Scientist: The binder covers a patch of ferrous iron transport protein A from Dubosiella newyorkensis made of the N-terminal loop, two strands with their connecting turn, and a nearby helix. It is a nanobody, numbered sequentially along the chain, as is the target.

Target: MPLSFCKVDVVYPIEKITGKDSMRTHLRNLGIVEGESIVIKNAIQKNLIVEIKGIRIALDATLAQRIMVGKEIQ

Starting binder: EVQLVESGGGLVQPGGSLTLSCAASGFTFSDAYMAWYRQAPGKKRELVAGINDGGNTYYMDSVKGRFTISRDNAKNSVYLQMNSLRAEDTAVYYCAAILFDGRATHYWGQGTLVTVSS

Modelled complex:
Amino acid sequence: MPLSFCKVDVVYPIEKITGKDSMRTHLRNLGIVEGESIVIKNAIQKNLIVEIKGIRIALDATLAQRIMVGKEIQ
Amino acid sequence: EVQLVESGGGLVQPGGSLTLSCAASGFTFSDAYMAWYRQAPGKKRELVAGINDGGNTYYMDSVKGRFTISRDNAKNSVYLQMNSLRAEDTAVYYCAAILFDGRATHYWGQGTLVTVSS
């Protein structure tokens, strides 16, 4: 399911990063890769504030729509 | 004040159809991501379908091809057309709004019950 519809403060596994362009590479450089866990902390001004490996990252809608997650962990 | 009011739930036989409606107020509807969730007894509330501000849609696997989410920004409304209903679709259906306002990720309606039974 798309990250932008996910619940806050819930841990989700990243299942798929869509697209084959520079945006996929950019997400990888931020540590956003398939198999990693992601948590939404806030949604403001069309941005998602997420946490990955204890680091908070702001994702705009273009980046966020590339991130498909699986069933919540716990 | 954000308000989401669902309607259109009811009792329907397997194979039947229903249209759910959600009337929204208290926010800029065209900027919101809108979704339908459902909760069956003893289960977690799960995402059924979503539609972003640009009209792009998502469906959970078990409803693809049977359910259609749509929005009408002029009427501040979101809809769920449910076709080929099955007993497993029995749940309370909730309209949800994601406003990106920094206060909550989801705003919820009160829910409308859909029962699929012979």

How do they meet?

Colleague: Every structure and binding effect here is computed, not measured. The binder's Y33, A35, L47 and I98 surround target F5, while its Y37 and H106 hydrogen-bond to that residue's backbone. CDR3 runs along target A43 to K46, and binder D53 forms a salt bridge with K46.

Scientist: With D101→K/H106→Q in CDR3, does the binder become less sticky?

Colleague: Yes, much less sticky, by prediction. Originally, D101 makes a backbone hydrogen bond with target A43, and H106 touches target F5 and K7. The mutant has no reliable placement, so neither substitution can be singled out.

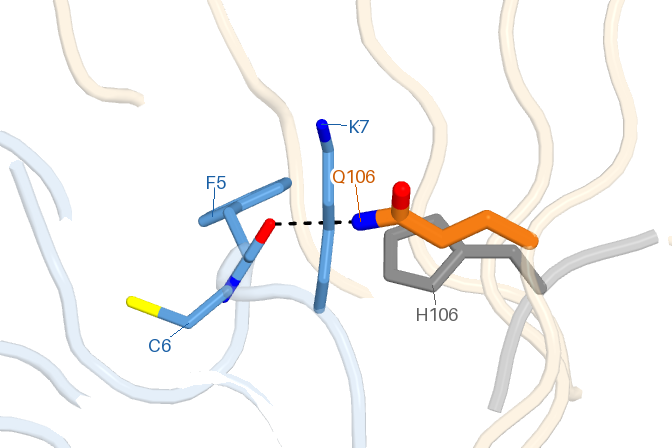
Binder H106→Q beside target F5, C6 and K7, with the old side chain gray, the new one orange and target residues blue. In every panel, a dashed line is a polar contact in that particular model; the discussion ignores those that don't recur across predictions.

Scientist: Will the target be bound less tightly after Y33→G/D53→N?

Colleague: Yes, far less tightly in the model. Glycine removes the CDR1 ring lying against target S4 and F5, and asparagine removes the CDR2 charge paired with target K46. Either could matter, but the new contacts are uncertain.

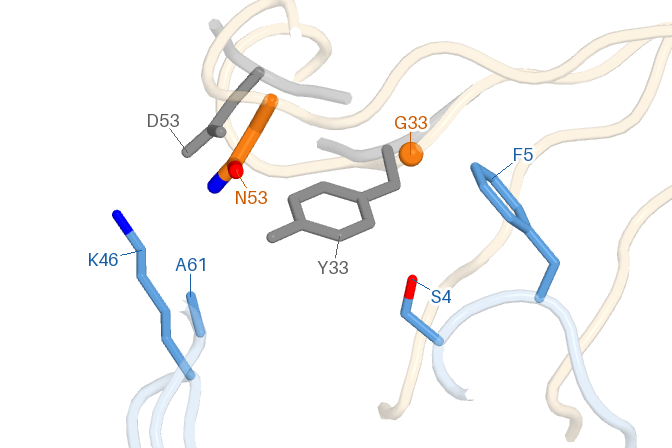
Binder Y33→G/D53→N with target S4, F5, K46 and A61.

Scientist: Does F100→E/T105→L weaken or strengthen the association?

Colleague: It is predicted to weaken it greatly. In CDR3, F100 rests along target A43 to K46, and T105 against target V8. Burying a charge in place of the ring may be costly, though no trustworthy pose emerges to show that.

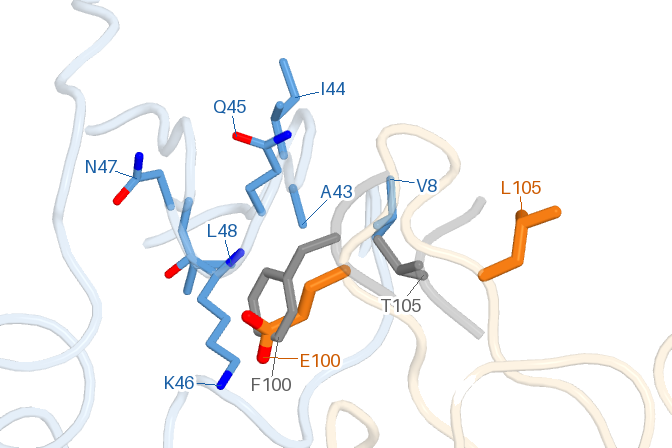
Binder F100→E/T105→L with target V8 and A43 through L48.

Scientist: Is D53→I deleterious to binding?

Colleague: Yes, severely, as computed. Isoleucine cannot keep the salt bridge to target K46, and the binder's position becomes uncertain. This site may need a side chain capable of a polar interaction.

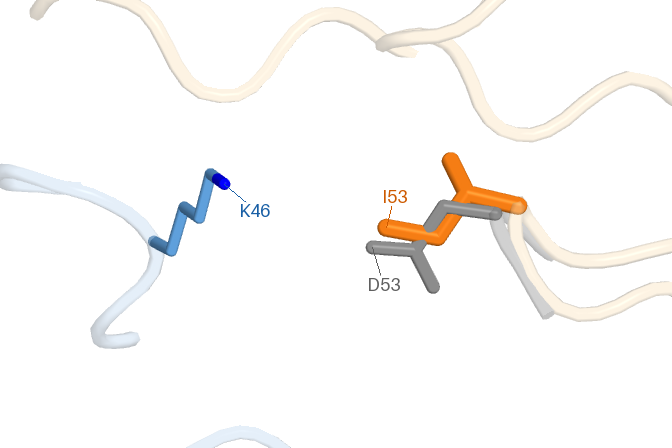
Binder D53→I beside target K46.

Scientist: With Y33→N/F100→L, does the binder become less sticky?

Colleague: No, it is predicted to be stickier, and becomes the best design so far. N33 still touches target F5 and adds a hydrogen bond to the target's S4 backbone. L100 reaches target L48, and its backbone bond shifts from target Q45 to K46. Binder D31 trades a backbone bond for a salt bridge with K46, and binder N52 hydrogen-bonds to target Q65. These gains apparently outweigh binder A35 leaving F5 and binder K44 losing its salt bridge to target E72. Neither substitution can take the credit alone.

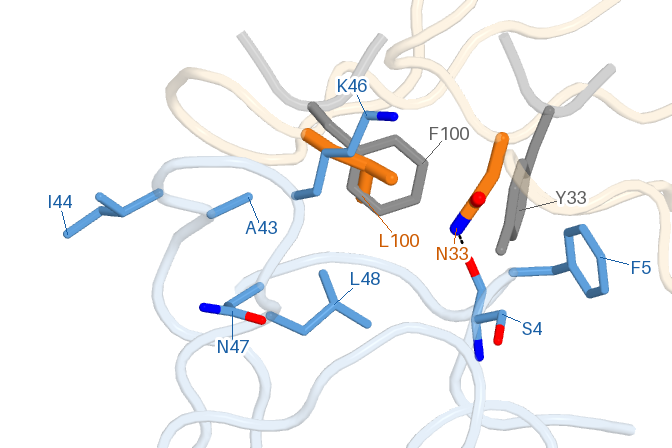
Binder Y33→N/F100→L with target S4, F5, A43, K46 and L48.

Scientist: From there, will the target be bound less tightly after L100→W?

Colleague: Yes, far less tightly, by prediction. Leucine fits among target A43, K46 and L48, whereas tryptophan yields no dependable complex. It is probably too bulky.

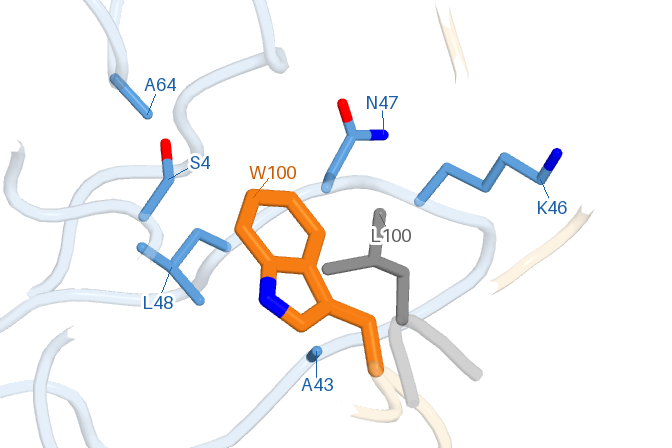
Binder L100→W among target A43, K46, L48 and A64.

Scientist: Does T105→E weaken or strengthen the association?

Colleague: Neither, in the model, so threonine stays. Glutamate only grazes target V8, suggesting that threonine's contact there contributes little.

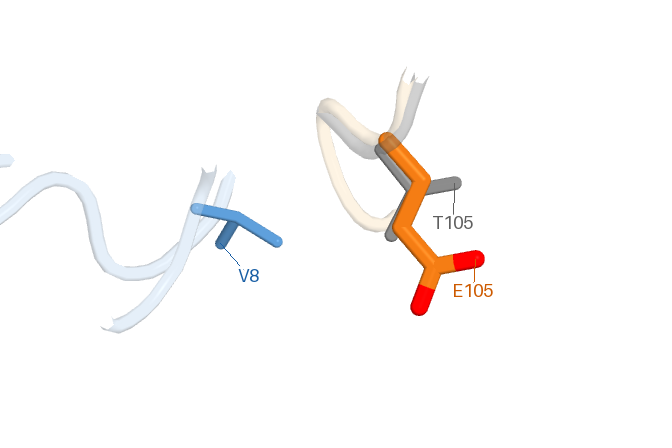
Binder T105→E beside target V8.

Scientist: Is L100→F/H106→F deleterious?

Colleague: Yes, predicted binding falls sharply. Phenylalanine adds bulk where L100 meets target L48, and cannot reproduce the H106 hydrogen bond to target F5. Both are plausible causes, but the mutant cannot be placed reliably.

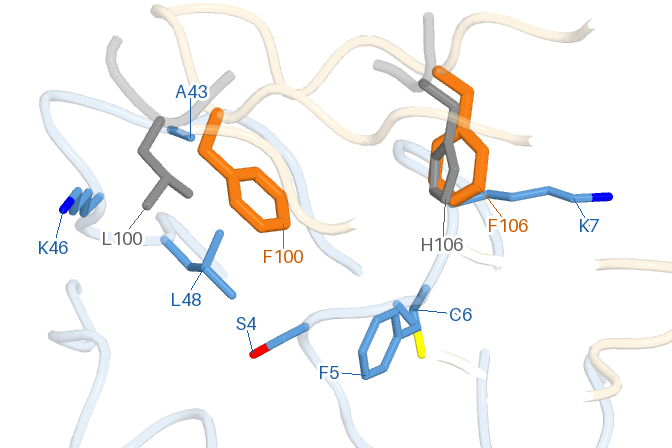
Binder L100→F/H106→F with target F5, C6, K7, A43, K46 and L48.

Scientist: With R103→H/H106→L, is the binder less sticky?

Colleague: Yes, less sticky, as computed. CDR3 position 103 hardly reaches the target with either residue. L106 loses the hydrogen bond to target F5 and withdraws from C6 and K7, which seems the likelier cause. Contact with target V8 also passes from binder T105 to A104.

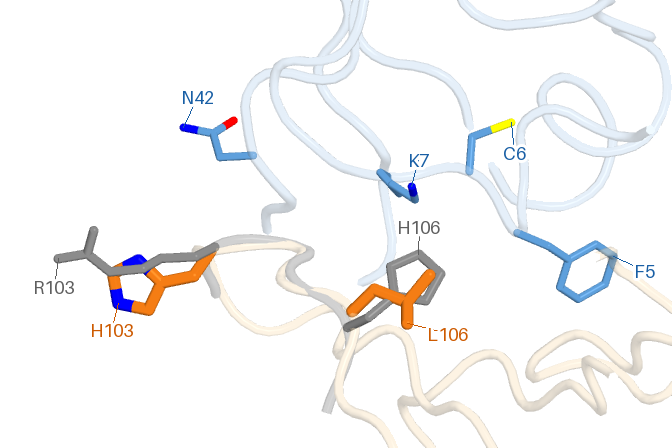
Binder R103→H/H106→L with target F5, C6, K7 and N42.

Scientist: Will the target be bound less tightly after G54→E?

Colleague: No, more tightly by prediction, making this the best design so far. The CDR2 glycine has no lasting contact, while glutamate leans against A61 in the target's helix. That added packing may explain the gain, although binder L100 loses touch with target A43.

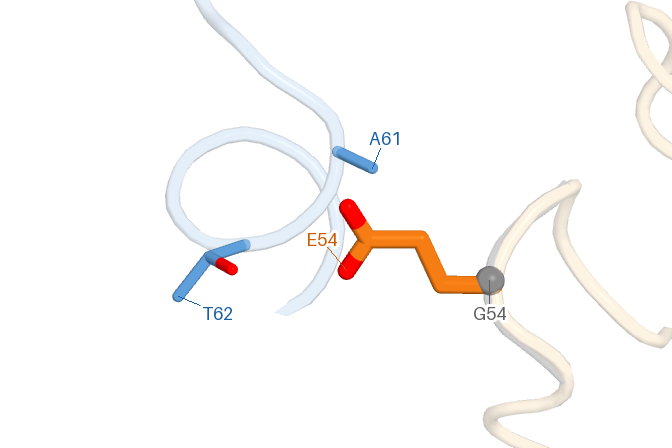
Binder G54→E beside target A61 and T62.

Scientist: Does D101→Y weaken or strengthen the association?

Colleague: It greatly weakens the modelled association. D101 now only skims target A43 to Q45, and the mutant has no credible pose, so the contacts don't explain this.

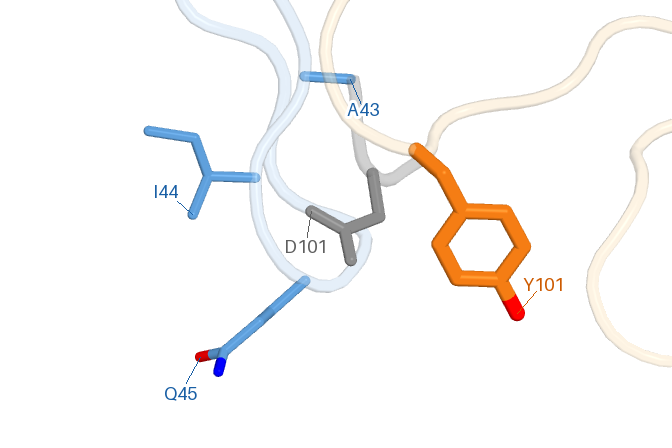
Binder D101→Y beside target A43, I44 and Q45.

Scientist: Is G55→D/Y58→H in CDR2 deleterious?

Colleague: Yes, strongly so in the prediction. Position 55 makes no stable contact either way. Y58 covers target M1, P2 and M68, but the smaller histidine misses M68. Binder L100 also leaves target L48, and binder T105 leaves V8, despite new CDR3 contacts with target A43 and Q45. Lost hydrophobic cover or lost glycine flexibility could be responsible.

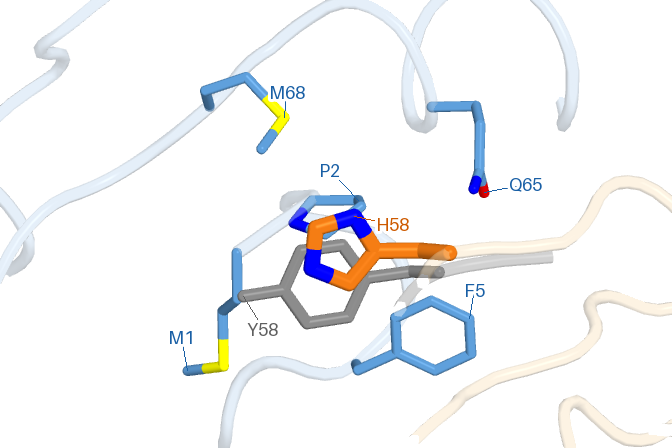
Binder Y58→H with target M1, P2, F5, Q65 and M68.

Scientist: With A104→P, does the binder become less sticky?

Colleague: Yes, it is expected to be less sticky. This CDR3 alanine touches target N42, and proline adds V8 and A43. However, binder L100 and T105 lose their respective contacts with target L48 and V8, perhaps because proline reshapes the loop.

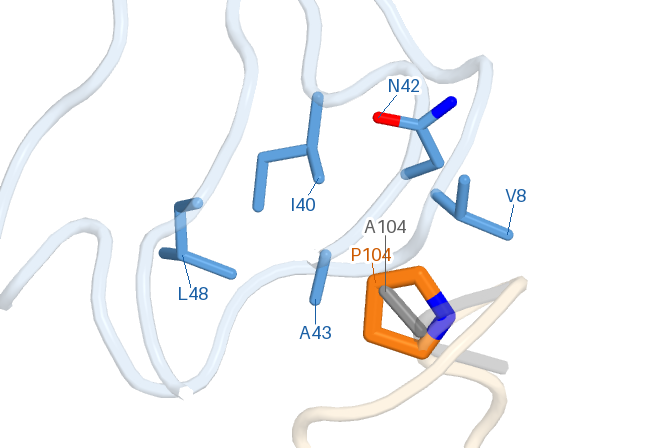
Binder A104→P with target V8, I40, N42, A43 and L48.

Scientist: Will the target be bound less tightly after N52→V/D101→N?

Colleague: Yes, less tightly, as modelled. In CDR2, valine touches target F5 and Q65 but loses the hydrogen bond to Q65. Binder N56 picks one up, apparently without compensating, and binder L100 loses target L48. Position 101 remains peripheral, though its share is unknown.

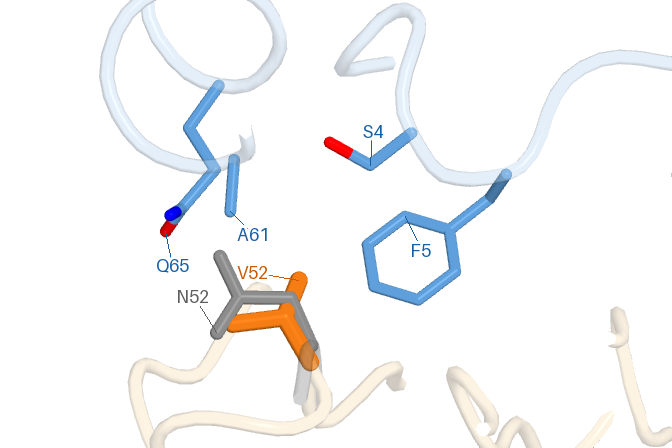
Binder N52→V with target S4, F5, A61 and Q65.

Scientist: Does D53→Y/A104→P weaken or strengthen the association?

Colleague: It strengthens the predicted association, giving the best design so far. By now D53 scarcely reaches target K46 and A61, whereas tyrosine lies against both and hydrogen-bonds to the K46 backbone. P104 extends from target N42 to V8, I40, A43 and L48. Binder L100 regains target A43, and binder R103 meets target V8 and forms a salt bridge with D9. Since proline alone fares worse, tyrosine makes the difference, possibly by seating the binder so that proline fits. Whether it would help without proline is unknown.

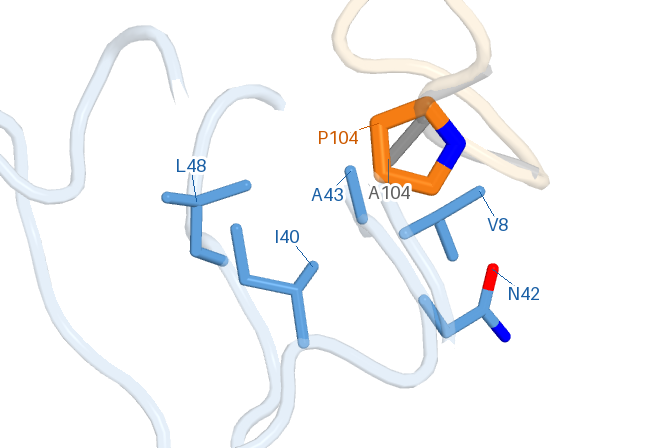
Binder A104→P among target V8, I40, N42, A43 and L48.

Scientist: Is Y58→H/L100→F deleterious?

Colleague: Yes, highly deleterious to computed binding. H58 keeps target P2 but loses M1 and M68. F100 retains leucine's neighbours but not its backbone bond to target K46. Binder I98 and P104 also leave target F5 and L48, respectively, suggesting a wider loosening.

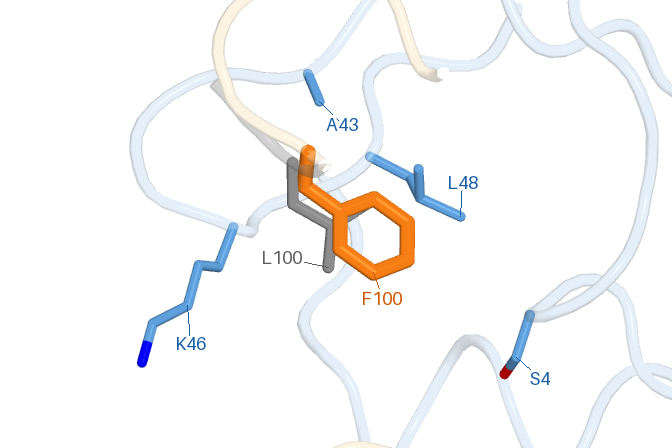
Binder L100→F with target S4, A43, K46 and L48.

Scientist: With N33→D/N52→V, does the binder become less sticky?

Colleague: Yes, less sticky by prediction. D33 only brushes target S4 and F5, losing the S4 hydrogen bond, probably because aspartate lacks asparagine's donor group. V52 exchanges its bond to target Q65 for contact with F5, and binder Y53 loses its bond to target K46. New contacts from binder A35 to F5 and binder N56 to Q65 seem insufficient.

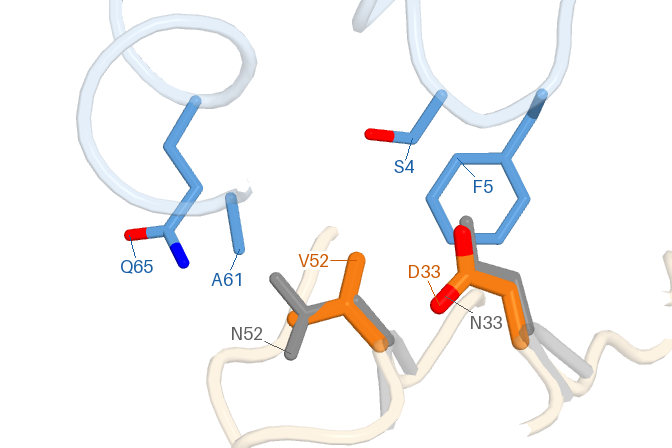
Binder N33→D/N52→V with target S4, F5, A61 and Q65.

Scientist: Which design is best overall?

Colleague: The one carrying Y33→N/D53→Y/G54→E/F100→L/A104→P. It is predicted to bind far better than the start, with a confidently modelled interface.

Final binder: EVQLVESGGGLVQPGGSLTLSCAASGFTFSDANMAWYRQAPGKKRELVAGINYEGNTYYMDSVKGRFTISRDNAKNSVYLQMNSLRAEDTAVYYCAAILLDGRPTHYWGQGTLVTVSS

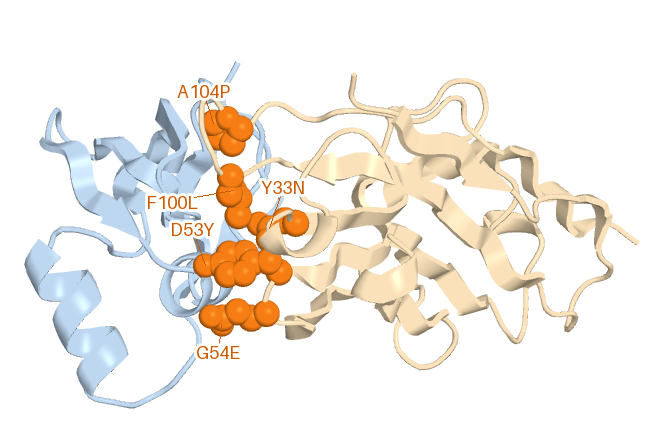
The whole final complex, with the target pale blue, the binder pale orange and side chains that differ from the start as orange spheres.

Scientist: What does this target want from a binder?

Colleague: Around target F5, the predictions favor hydrophobic cover from binder L47 and I98, plus hydrogen bonds to the target backbone from binder N33, Y37 and H106. Binder Y58 supplies a broad ring over target M1, P2 and M68.

At target K46, they favor an acidic binder D31 and a polar aromatic Y53. Along the helix, binder E54 provides packing against target A61, and binder N52 an amide for target Q65. The strands suit a modest aliphatic side chain at binder position 100, backbone bonds from L100 and G102, and proline at 104 when Y53 accompanies it. Binder R103 adds a positive charge opposite target D9.

The predictions argue against tryptophan at binder position 100, isoleucine at 53, tyrosine at 101 and proline alone at 104. They also discourage restoring F100 or replacing the binder's N33, N52, Y58 or H106, though that evidence comes only from paired substitutions.